Side-chain replacements in a nanobody against a DUF4268 domain-containing protein

The starting design is a 113-residue nanobody (VHH), modelled against a largely helical site on a DUF4268 domain-containing protein. Every structure and binding effect described here is computed, not measured.

Target sequence: MFSKEESRQLRELFWTSFGKSFPRKWVLYDTKIKGFSFKFHFDTKTAFVTLDVEEDLENRIKHWEKLESLKSILKEDYLPDAIFEEEFLLDNGKEISRIYVPLEQKVSIHNKNTWQEVMEFFNDKMDKFEMFFEDYADILKDD

Starting nanobody sequence: DVQLVESGGGLVQPGGSLRLSCAASESISSIPLVAWYRQGPGEQRELVAVIFRDGLIFYADSVKGRFTISRDNAKNMVYLLMSNLRPEDTAVYYCNRRRTAPWGQGTQVTVSS

The predicted pose of the binder on its target:
């Protein structure tokens, strides 16, 4: 069992190591579409990559409709394992819309033996997510 | 590899109509979507309209109610019917299947008195 400080230090080490191992400029929050962001998630139980829509309900519905229309393209050509969750509850109770790809293997940020697999997963899946976005972001934009 | 070739551009007066064509070198039923873009002088390319394989359609707000996108699978054609044209619609028009695919030469539309 790790202390709060040890857990924080492990998280910091993981992300520093990931950045050094894969020195790429990820899009993340710089999508140029309001409310859209890409995130990496890694905790003691799960790892996944995600595209989140965090905006007022009206705009979230509009953007989600467009994402749903691209669903077959995303799954057929980029990310077969992508999961679409229109109403996803964050830990703080906030509702967002999310598309994510989970890593199926058992991994933990407290288990360094799993870090290589997670880093490779992150690099592979986020690359494909960003390729999809580059190809179709024009359709997702508001006027 | 699918090639998309634009045609049908020309000079028209404000308020006029014009139909653009996007001819595919092979079956458009294998292409998930076809989109029309336009690029005015000194401007970035912007999306105009999209038609999906399943028939779903999106329009940019600037052209809603004036432009109609359609497809003819038998002829491997996608059309953009432009009505009530304005000087601001003056641009080179392109069709493409995704942003990173090769772009054609486009077709010039000029709306002028």
């Amino acid at each position: 069992m790790f202390s709060k400080e040890e857990s924080r230090q492990l998280r910091e080490l993981f992300w520093t190591s990931f950045g050094k191992s894969f020195p790429r400029k990820w899009v993340l929050y710089d999508t140029k579409i309001k409310g859209f962001s890409f995130k990496f998630h890694f905790d003691t139980k799960t790892a996944f990559v995600t595209l989140d829509v965090e905006e007022d309900l009206e705009n979230r519905i509009k953007h989600w409709e467009k994402l749903e229309s691209l669903k077959s393209i995303l799954k057929e050509d980029y990310l077969p394992d992508a999961i679409f969750e229109e109403e996803f509850l964050l830990d703080n109770g906030k509702e967002i819309s999310r598309i994510y790809v989970p890593l199926e293997q058992k991994v933990s940020i407290h288990n360094k033996n799993t870090w290589q697999e997670v880093m490779e997963f992150f690099n592979d899946k986020m690359d494909k997510f960003e390729m999809f976005f580059e190809d179709y972001a024009d359709i997702l934009k508001d006027d | 590899d699918v090639q998309l070739v634009e045609s049908g551009g020309g000079l028209v007066q404000p308020g006029g109509s014009l139909r653009l064509s996007c001819a595919a070198s092979e079956s458009i039923s294998s292409i998930p979507l076809v989109a029309w873009y336009r690029q005015g002088p000194g401007e970035q390319r912007e999306l105009v309209a999209v038609i999906f394989r399943d028939g779903l359609i999106f329009y940019a707000d600037s052209v809603k109610g004036r432009f109609t996108i359609s497809r003819d699978n038998a002829k491997n054609m996608v059309y953009l019917l432009m009505s009530n044209l304005r000087p601001e619609d003056t641009a080179v028009y392109y069709c493409n299947r995704r942003r990173t695919a090769p772009w054609g030469q486009g077709t010039q539309v000029t709306v002028s008195s």

Residues are numbered sequentially along each chain, not by an antibody scheme. The binder's Pro32 and Leu33 (CDR1), Leu47 (framework), and Val50, Phe52, Leu56 and Phe58 (CDR2) cover a target patch formed by Lys66, Ser69, Leu70, Ile73, Tyr136 and Ile139. Acidic target residues border it. Glu76 pairs with the binder's Arg53, while Glu134, Asp135 and Asp138 meet CDR3 residues Arg98, Arg99 and Thr100. Framework residues Tyr37 and Asp61 touch the target's Asp138 and Asp143, respectively. Each candidate is built from and compared with the incumbent, the best design up to that point.

Carrying L33I and V50L, the binder is predicted to be greatly impaired in binding relative to the starting design. Leu33 normally lies against the target's Ile73, Tyr136 and Ile139, and Val50 also meets Ile139. The candidate has no reliable placement, so its contacts are unknown. Both replacements remain hydrophobic, which suggests that shape matters here.

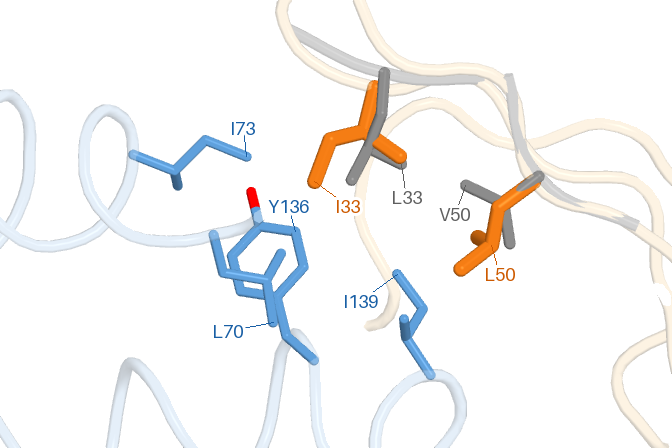
L33I and V50L, laid onto the earlier design's pose near target Ile73, Tyr136 and Ile139, with old side chains gray, new ones orange and target residues blue. In every panel, a dashed line is a polar contact in that particular model; the text counts only contacts that most of the models share.

The replacements L56V and R99K are made, and the computed outcome for binding is an improvement. Val56 only grazes the target's Ser69, which leucine contacted more fully. Lys99 preserves what arginine did: a backbone-to-backbone hydrogen bond and close contact with the target's Asp135, and a salt bridge to Asp138. These contacts do not explain the gain. The candidate becomes the incumbent.

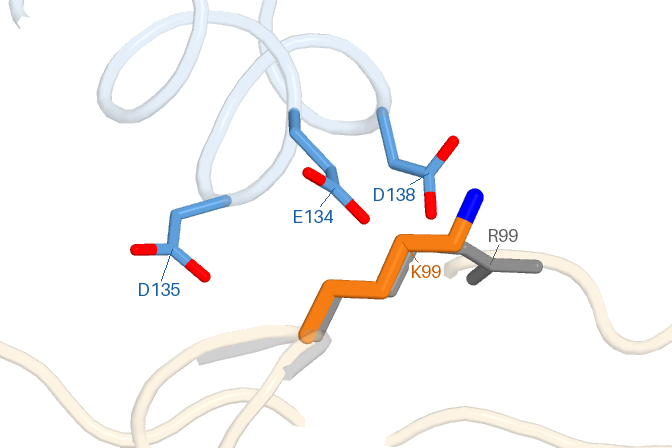
R99K beside target Glu134, Asp135 and Asp138.

The R53K/K99G mutant is expected to bind much less avidly than the incumbent. No dependable complex emerges. Lysine keeps the charge that paired Arg53 with the target's Glu76 but has less reach. Glycine removes the side chain that bridged to Asp138 and may loosen the CDR3 backbone.

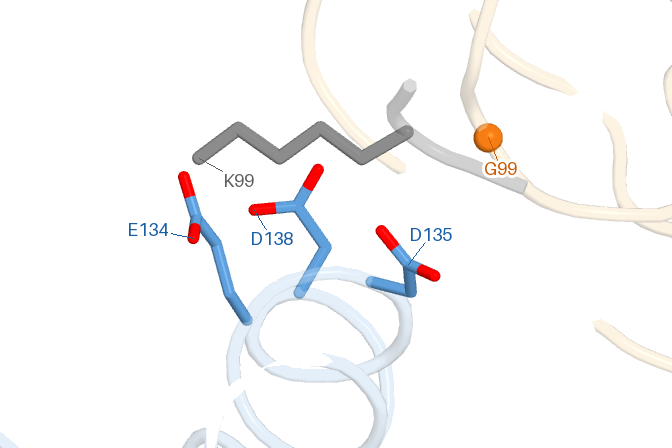
K99G beside target Glu134, Asp135 and Asp138.

With P32M and V56A, predicted binding is impaired. Met32 keeps proline's contact with the target's Ile73 and adds Ser72, while Ala56, like valine, scarcely reaches Ser69. The contacts offer no clear cause, though extra nonpolar bulk at position 32 is evidently not enough to improve this pair.

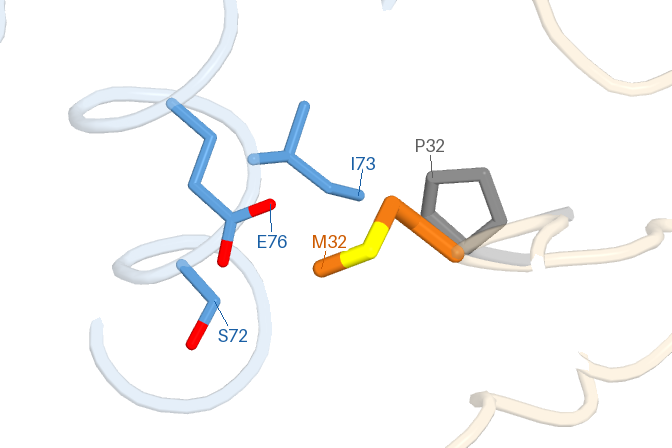
P32M beside target Ser72, Ile73 and Glu76.

Introducing F52L and V56A brings a decline in modelled binding. Phe52 spans the target's Ser69 and Leu70, whereas leucine reaches only Ser69, and Ala56 makes no lasting contact. The binder's Phe58 also leaves Lys66. Thinner CDR2 coverage of this helix plausibly outweighs the new contacts that the binder's Tyr37 and Lys99 make with Asp138.

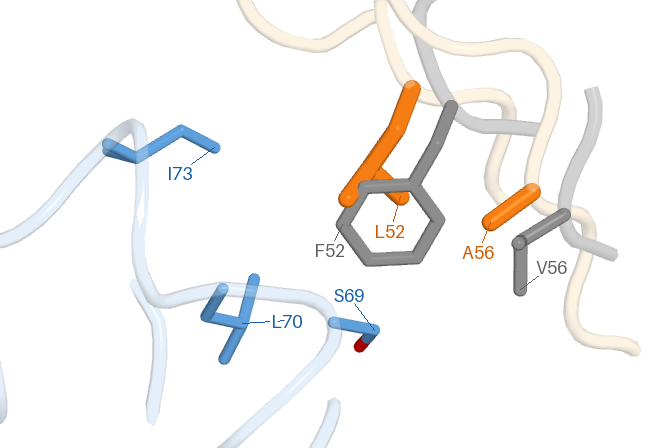
F52L and V56A beside target Ser69, Leu70 and Ile73.

The R53Y/F58W mutant is predicted to bind far less avidly than the incumbent. Its position on the target is unresolved. Tyrosine cannot reproduce the Arg53 salt bridge to the target's Glu76, and tryptophan may be too large where Phe58 rests on Lys66 and Ser69.

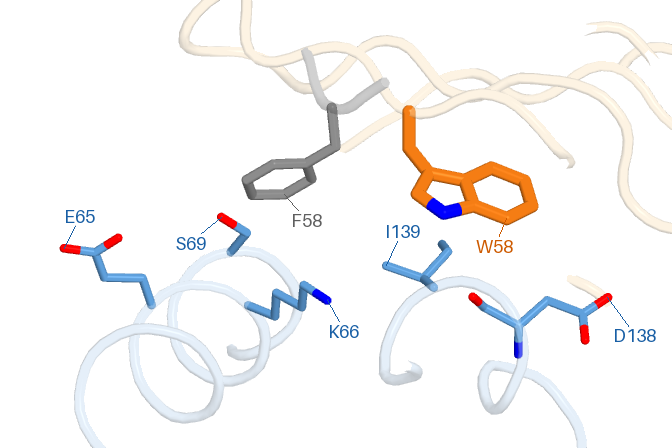
F58W beside target Glu65, Lys66, Ser69 and Ile139.

Carrying R53N and K99R, the binder is severely impaired in computed binding. Asn53 loses the salt bridge to the target's Glu76 and finds no stable partner. Arg99 keeps the backbone bond to Asp135 and adds a hydrogen bond to the Glu134 backbone, but touches Asp138 without a salt bridge. The binder's Thr100 loses its backbone bond to Asp135. Since the starting design accommodates Arg99, position 53 is the likelier cause, though it is not isolated.

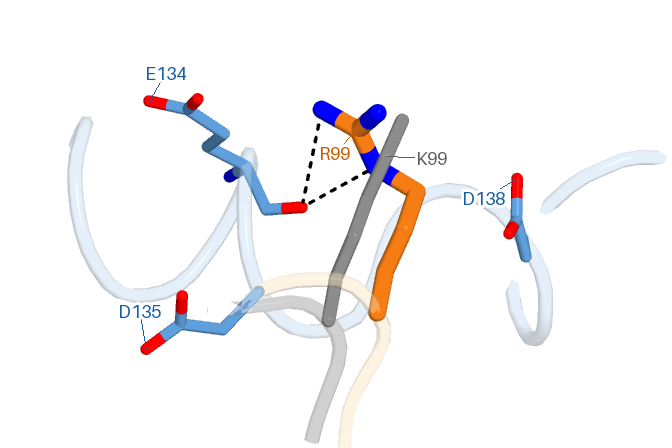
K99R beside target Glu134, Asp135 and Asp138.

When V50P and F58R are introduced, the predicted outcome is a steep decline. Pro50 still touches the target's Ile139, but proline may distort the strand leading into CDR2. Arg58 gives up Ser69 and retains only Lys66, putting a positive side chain where a neutral ring lay beside that lysine.

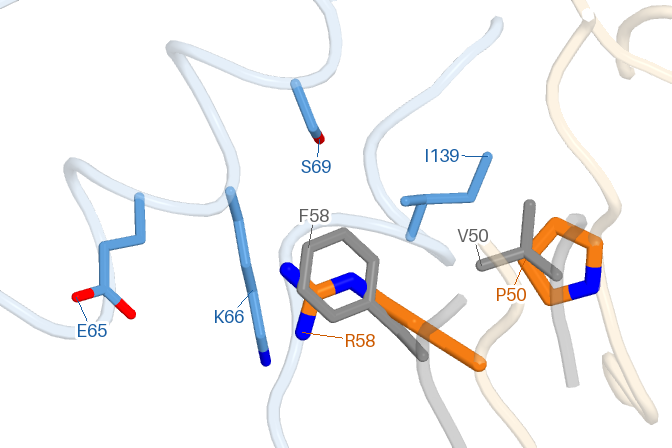
V50P and F58R beside target Lys66, Ser69 and Ile139.

The L33V/F52L mutant is expected to hold the target much less tightly than the incumbent does. Val33 retains the target's Tyr136 but no longer reaches Ile73 or Ile139, while Leu52 here keeps both Ser69 and Leu70. The binder's Phe58 picks up Ile139, and Tyr37 trades packing for a hydrogen bond at Asp138. The decline exceeds that of the earlier F52L candidate, consistent with valine underfilling the hydrophobic center.

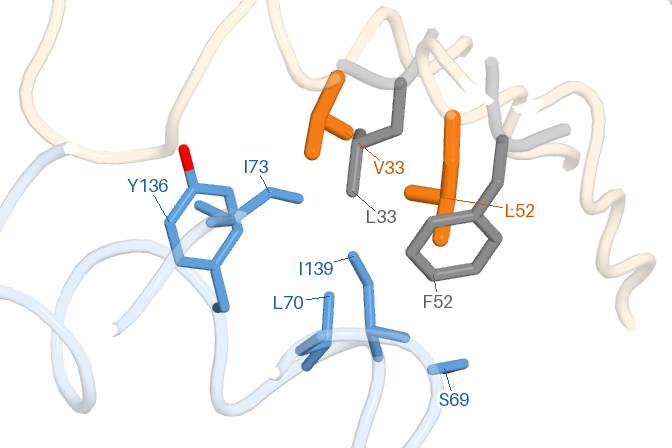
L33V and F52L beside target Leu70, Ile73, Tyr136 and Ile139.

With V56H and F58Y, modelled binding is strongly impaired. His56 turns a faint contact with the target's Ser69 into a hydrogen bond. Tyr58 keeps Lys66 and hydrogen bonds to Asp143, but leaves Ser69. Polar groups must shed water to pair up, so these exposed bonds may not repay the lost ring contact.

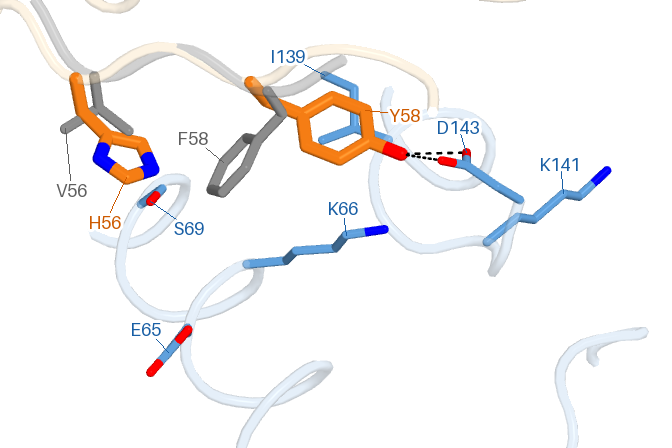
V56H and F58Y beside target Lys66, Ser69 and Asp143.

The binder receives R53D and K99G, and the computed result is a large decline. No trustworthy binding mode is found. Aspartate places a negative charge where Arg53 paired with the target's Glu76, and glycine again removes the partner of Asp138. Both replacements make the binder less positive opposite an acidic surface.

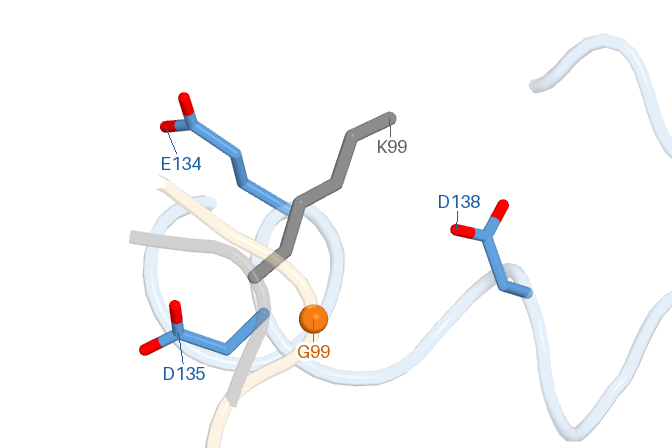
K99G, laid onto the earlier design's pose beside target Glu134, Asp135 and Asp138.

The P32K/R98K mutant is predicted to bind more avidly than the incumbent. Lys32 keeps proline's contact with the target's Ile73, lies along Glu76, and forms salt bridges to Glu76 and Asp77. Lys98 stays against Asp135 and Tyr136 but lacks the salt bridge that Arg98 makes to Asp135 in the incumbent. The bridge from the binder's Lys99 to Asp138 also disappears. The contacts point to Lys32 as the source of the gain, although it is not tested alone. This candidate becomes the incumbent.

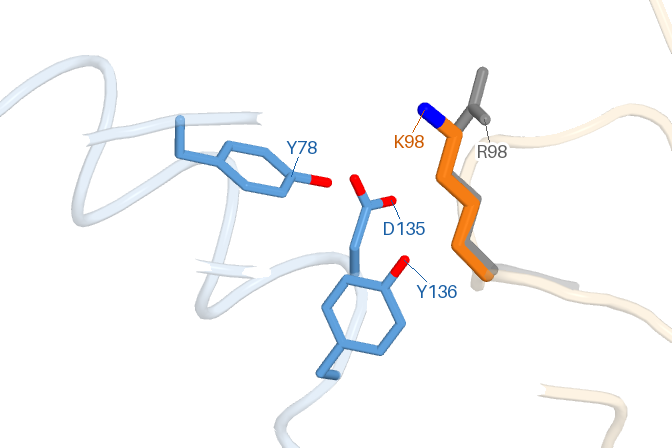
R98K beside target Tyr78, Asp135 and Tyr136.

Carrying K99R and T100S, the binder is essentially unchanged in predicted binding. Arg99 keeps its contacts with the target's Asp135 and restores the salt bridge to Asp138. Ser100 preserves threonine's backbone and side-chain hydrogen bonds to Asp135 but, lacking the methyl group, no longer nestles against Glu134 and Asp135. The effects may cancel, or both may be small. The incumbent stays.

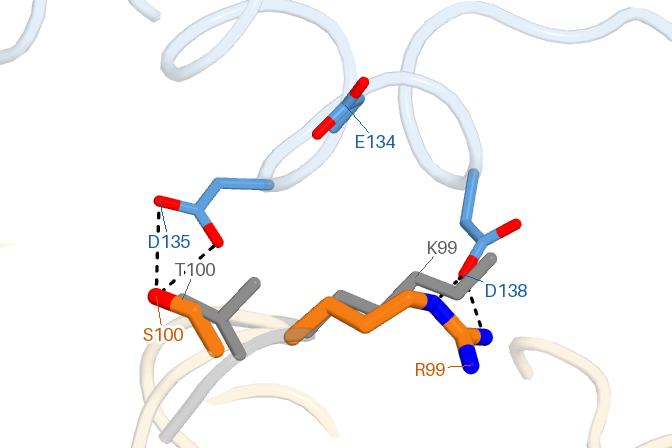
K99R and T100S beside target Glu134, Asp135 and Asp138.

Making L33F and F58L produces a sharp decline in modelled binding. Phe33 keeps the target's Tyr136 and Ile139 but loses Ile73, and Leu58 keeps Ser69 but loses Lys66. The binder shifts: Phe52 gains Ile73, while Lys32 leaves Ile73, Glu76 and Asp77 for Asp135 and Tyr136. A ring at position 33 may be too bulky for the original seating.

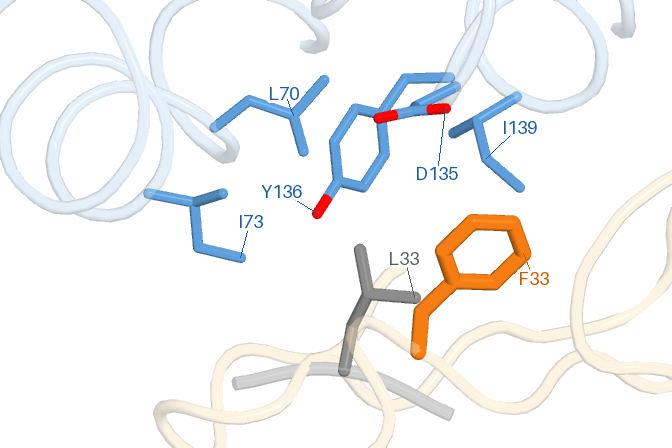
L33F beside target Ile73, Tyr136 and Ile139.

The K32N/K98E mutant is expected to bind far less avidly than the incumbent. Asn32 still touches the target's Ile73, but exchanges the salt bridges to Glu76 and Asp77 for hydrogen bonds to Asp77 and Tyr136. Glu98 keeps Tyr136 and leaves Asp135, as charge repulsion would suggest. The binder moves, and its Leu33, Val50 and Phe58 lose Ile73, Ile139 and Ser69, respectively.

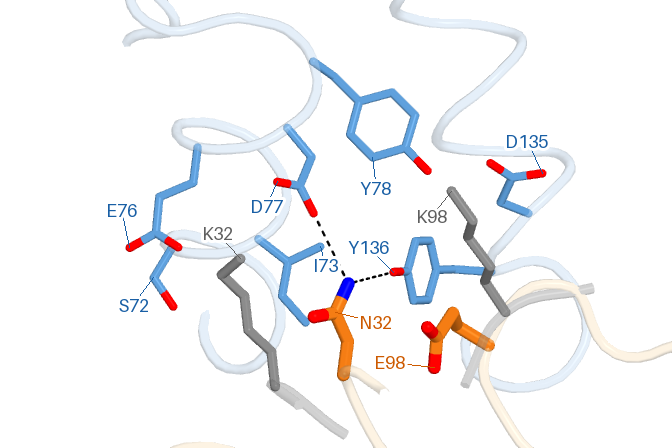
K32N and K98E beside target Glu76, Asp77, Asp135 and Tyr136.

With L33M and K98F, computed binding is heavily impaired. The candidate cannot be placed with any certainty. Flexible methionine may not reproduce leucine's fit among the target's Ile73, Tyr136 and Ile139, and phenylalanine substitutes an uncharged ring for the lysine next to Asp135.

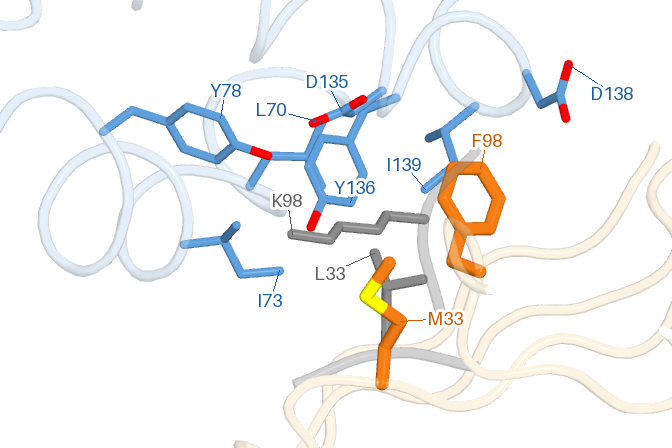
L33M and K98F beside target Ile73, Asp135, Tyr136 and Ile139.

The replacements K98L and T100A lead to a decline in predicted binding. Leu98 keeps the target's Tyr136 but trades Asp135 for Ile139. Ala100 loses threonine's hydrogen bonds and its Glu134 contact, and only brushes Asp135. The binder's Lys99 loses its backbone bond to Asp135 and bridges to Asp77, while Tyr37 gains a hydrogen bond to Asp138. Releasing Asp135 probably costs more than these new contacts return.

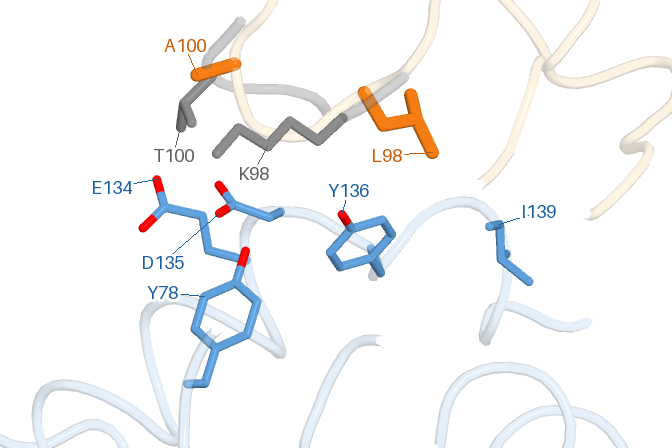
K98L and T100A beside target Glu134, Asp135, Tyr136 and Ile139.

The best design overall carries P32K, L56V, R98K and R99K. It is predicted to bind far better than the starting design, and its interface is modelled with confidence.

Final nanobody sequence: DVQLVESGGGLVQPGGSLRLSCAASESISSIKLVAWYRQGPGEQRELVAVIFRDGVIFYADSVKGRFTISRDNAKNMVYLLMSNLRPEDTAVYYCNRKKTAPWGQGTQVTVSS

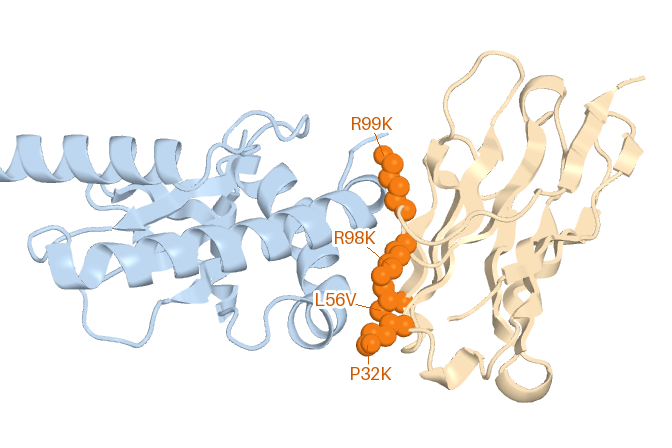
The whole final complex, with the target pale blue, the binder pale orange and side chains that differ from the start shown as orange spheres.

Because all replacements come in pairs, preferences at single positions are inferences. The predictions favor a closely fitted hydrophobic center on the binder: Leu33 among the target's Ile73, Tyr136 and Ile139, Leu47 and Val50 against Ile139, and phenylalanines at 52 and 58 along the helix bearing Lys66, Ser69 and Leu70. Every candidate that alters position 33, 50, 52 or 58 fares worse, even when the replacement is conservative. Valine suffices at position 56.

Around this center, the predictions favor positive side chains facing the target's acidic rim. Lysine at binder position 32 combines nonpolar contact with Ile73 and charge pairing with Glu76 and Asp77. The target's Asp135 is best met by lysine at 98, lysine or arginine at 99, and threonine or serine at 100, with the CDR3 backbone hydrogen bonds intact. Arg53 appears worth keeping, since every candidate replacing it declines sharply, although its salt bridge is not among the final design's contacts. The changes to avoid are resizing the central side chains, trading their packing for exposed hydrogen bonds, placing glycine at 99, and putting neutral or acidic residues in place of the positive ones along the rim.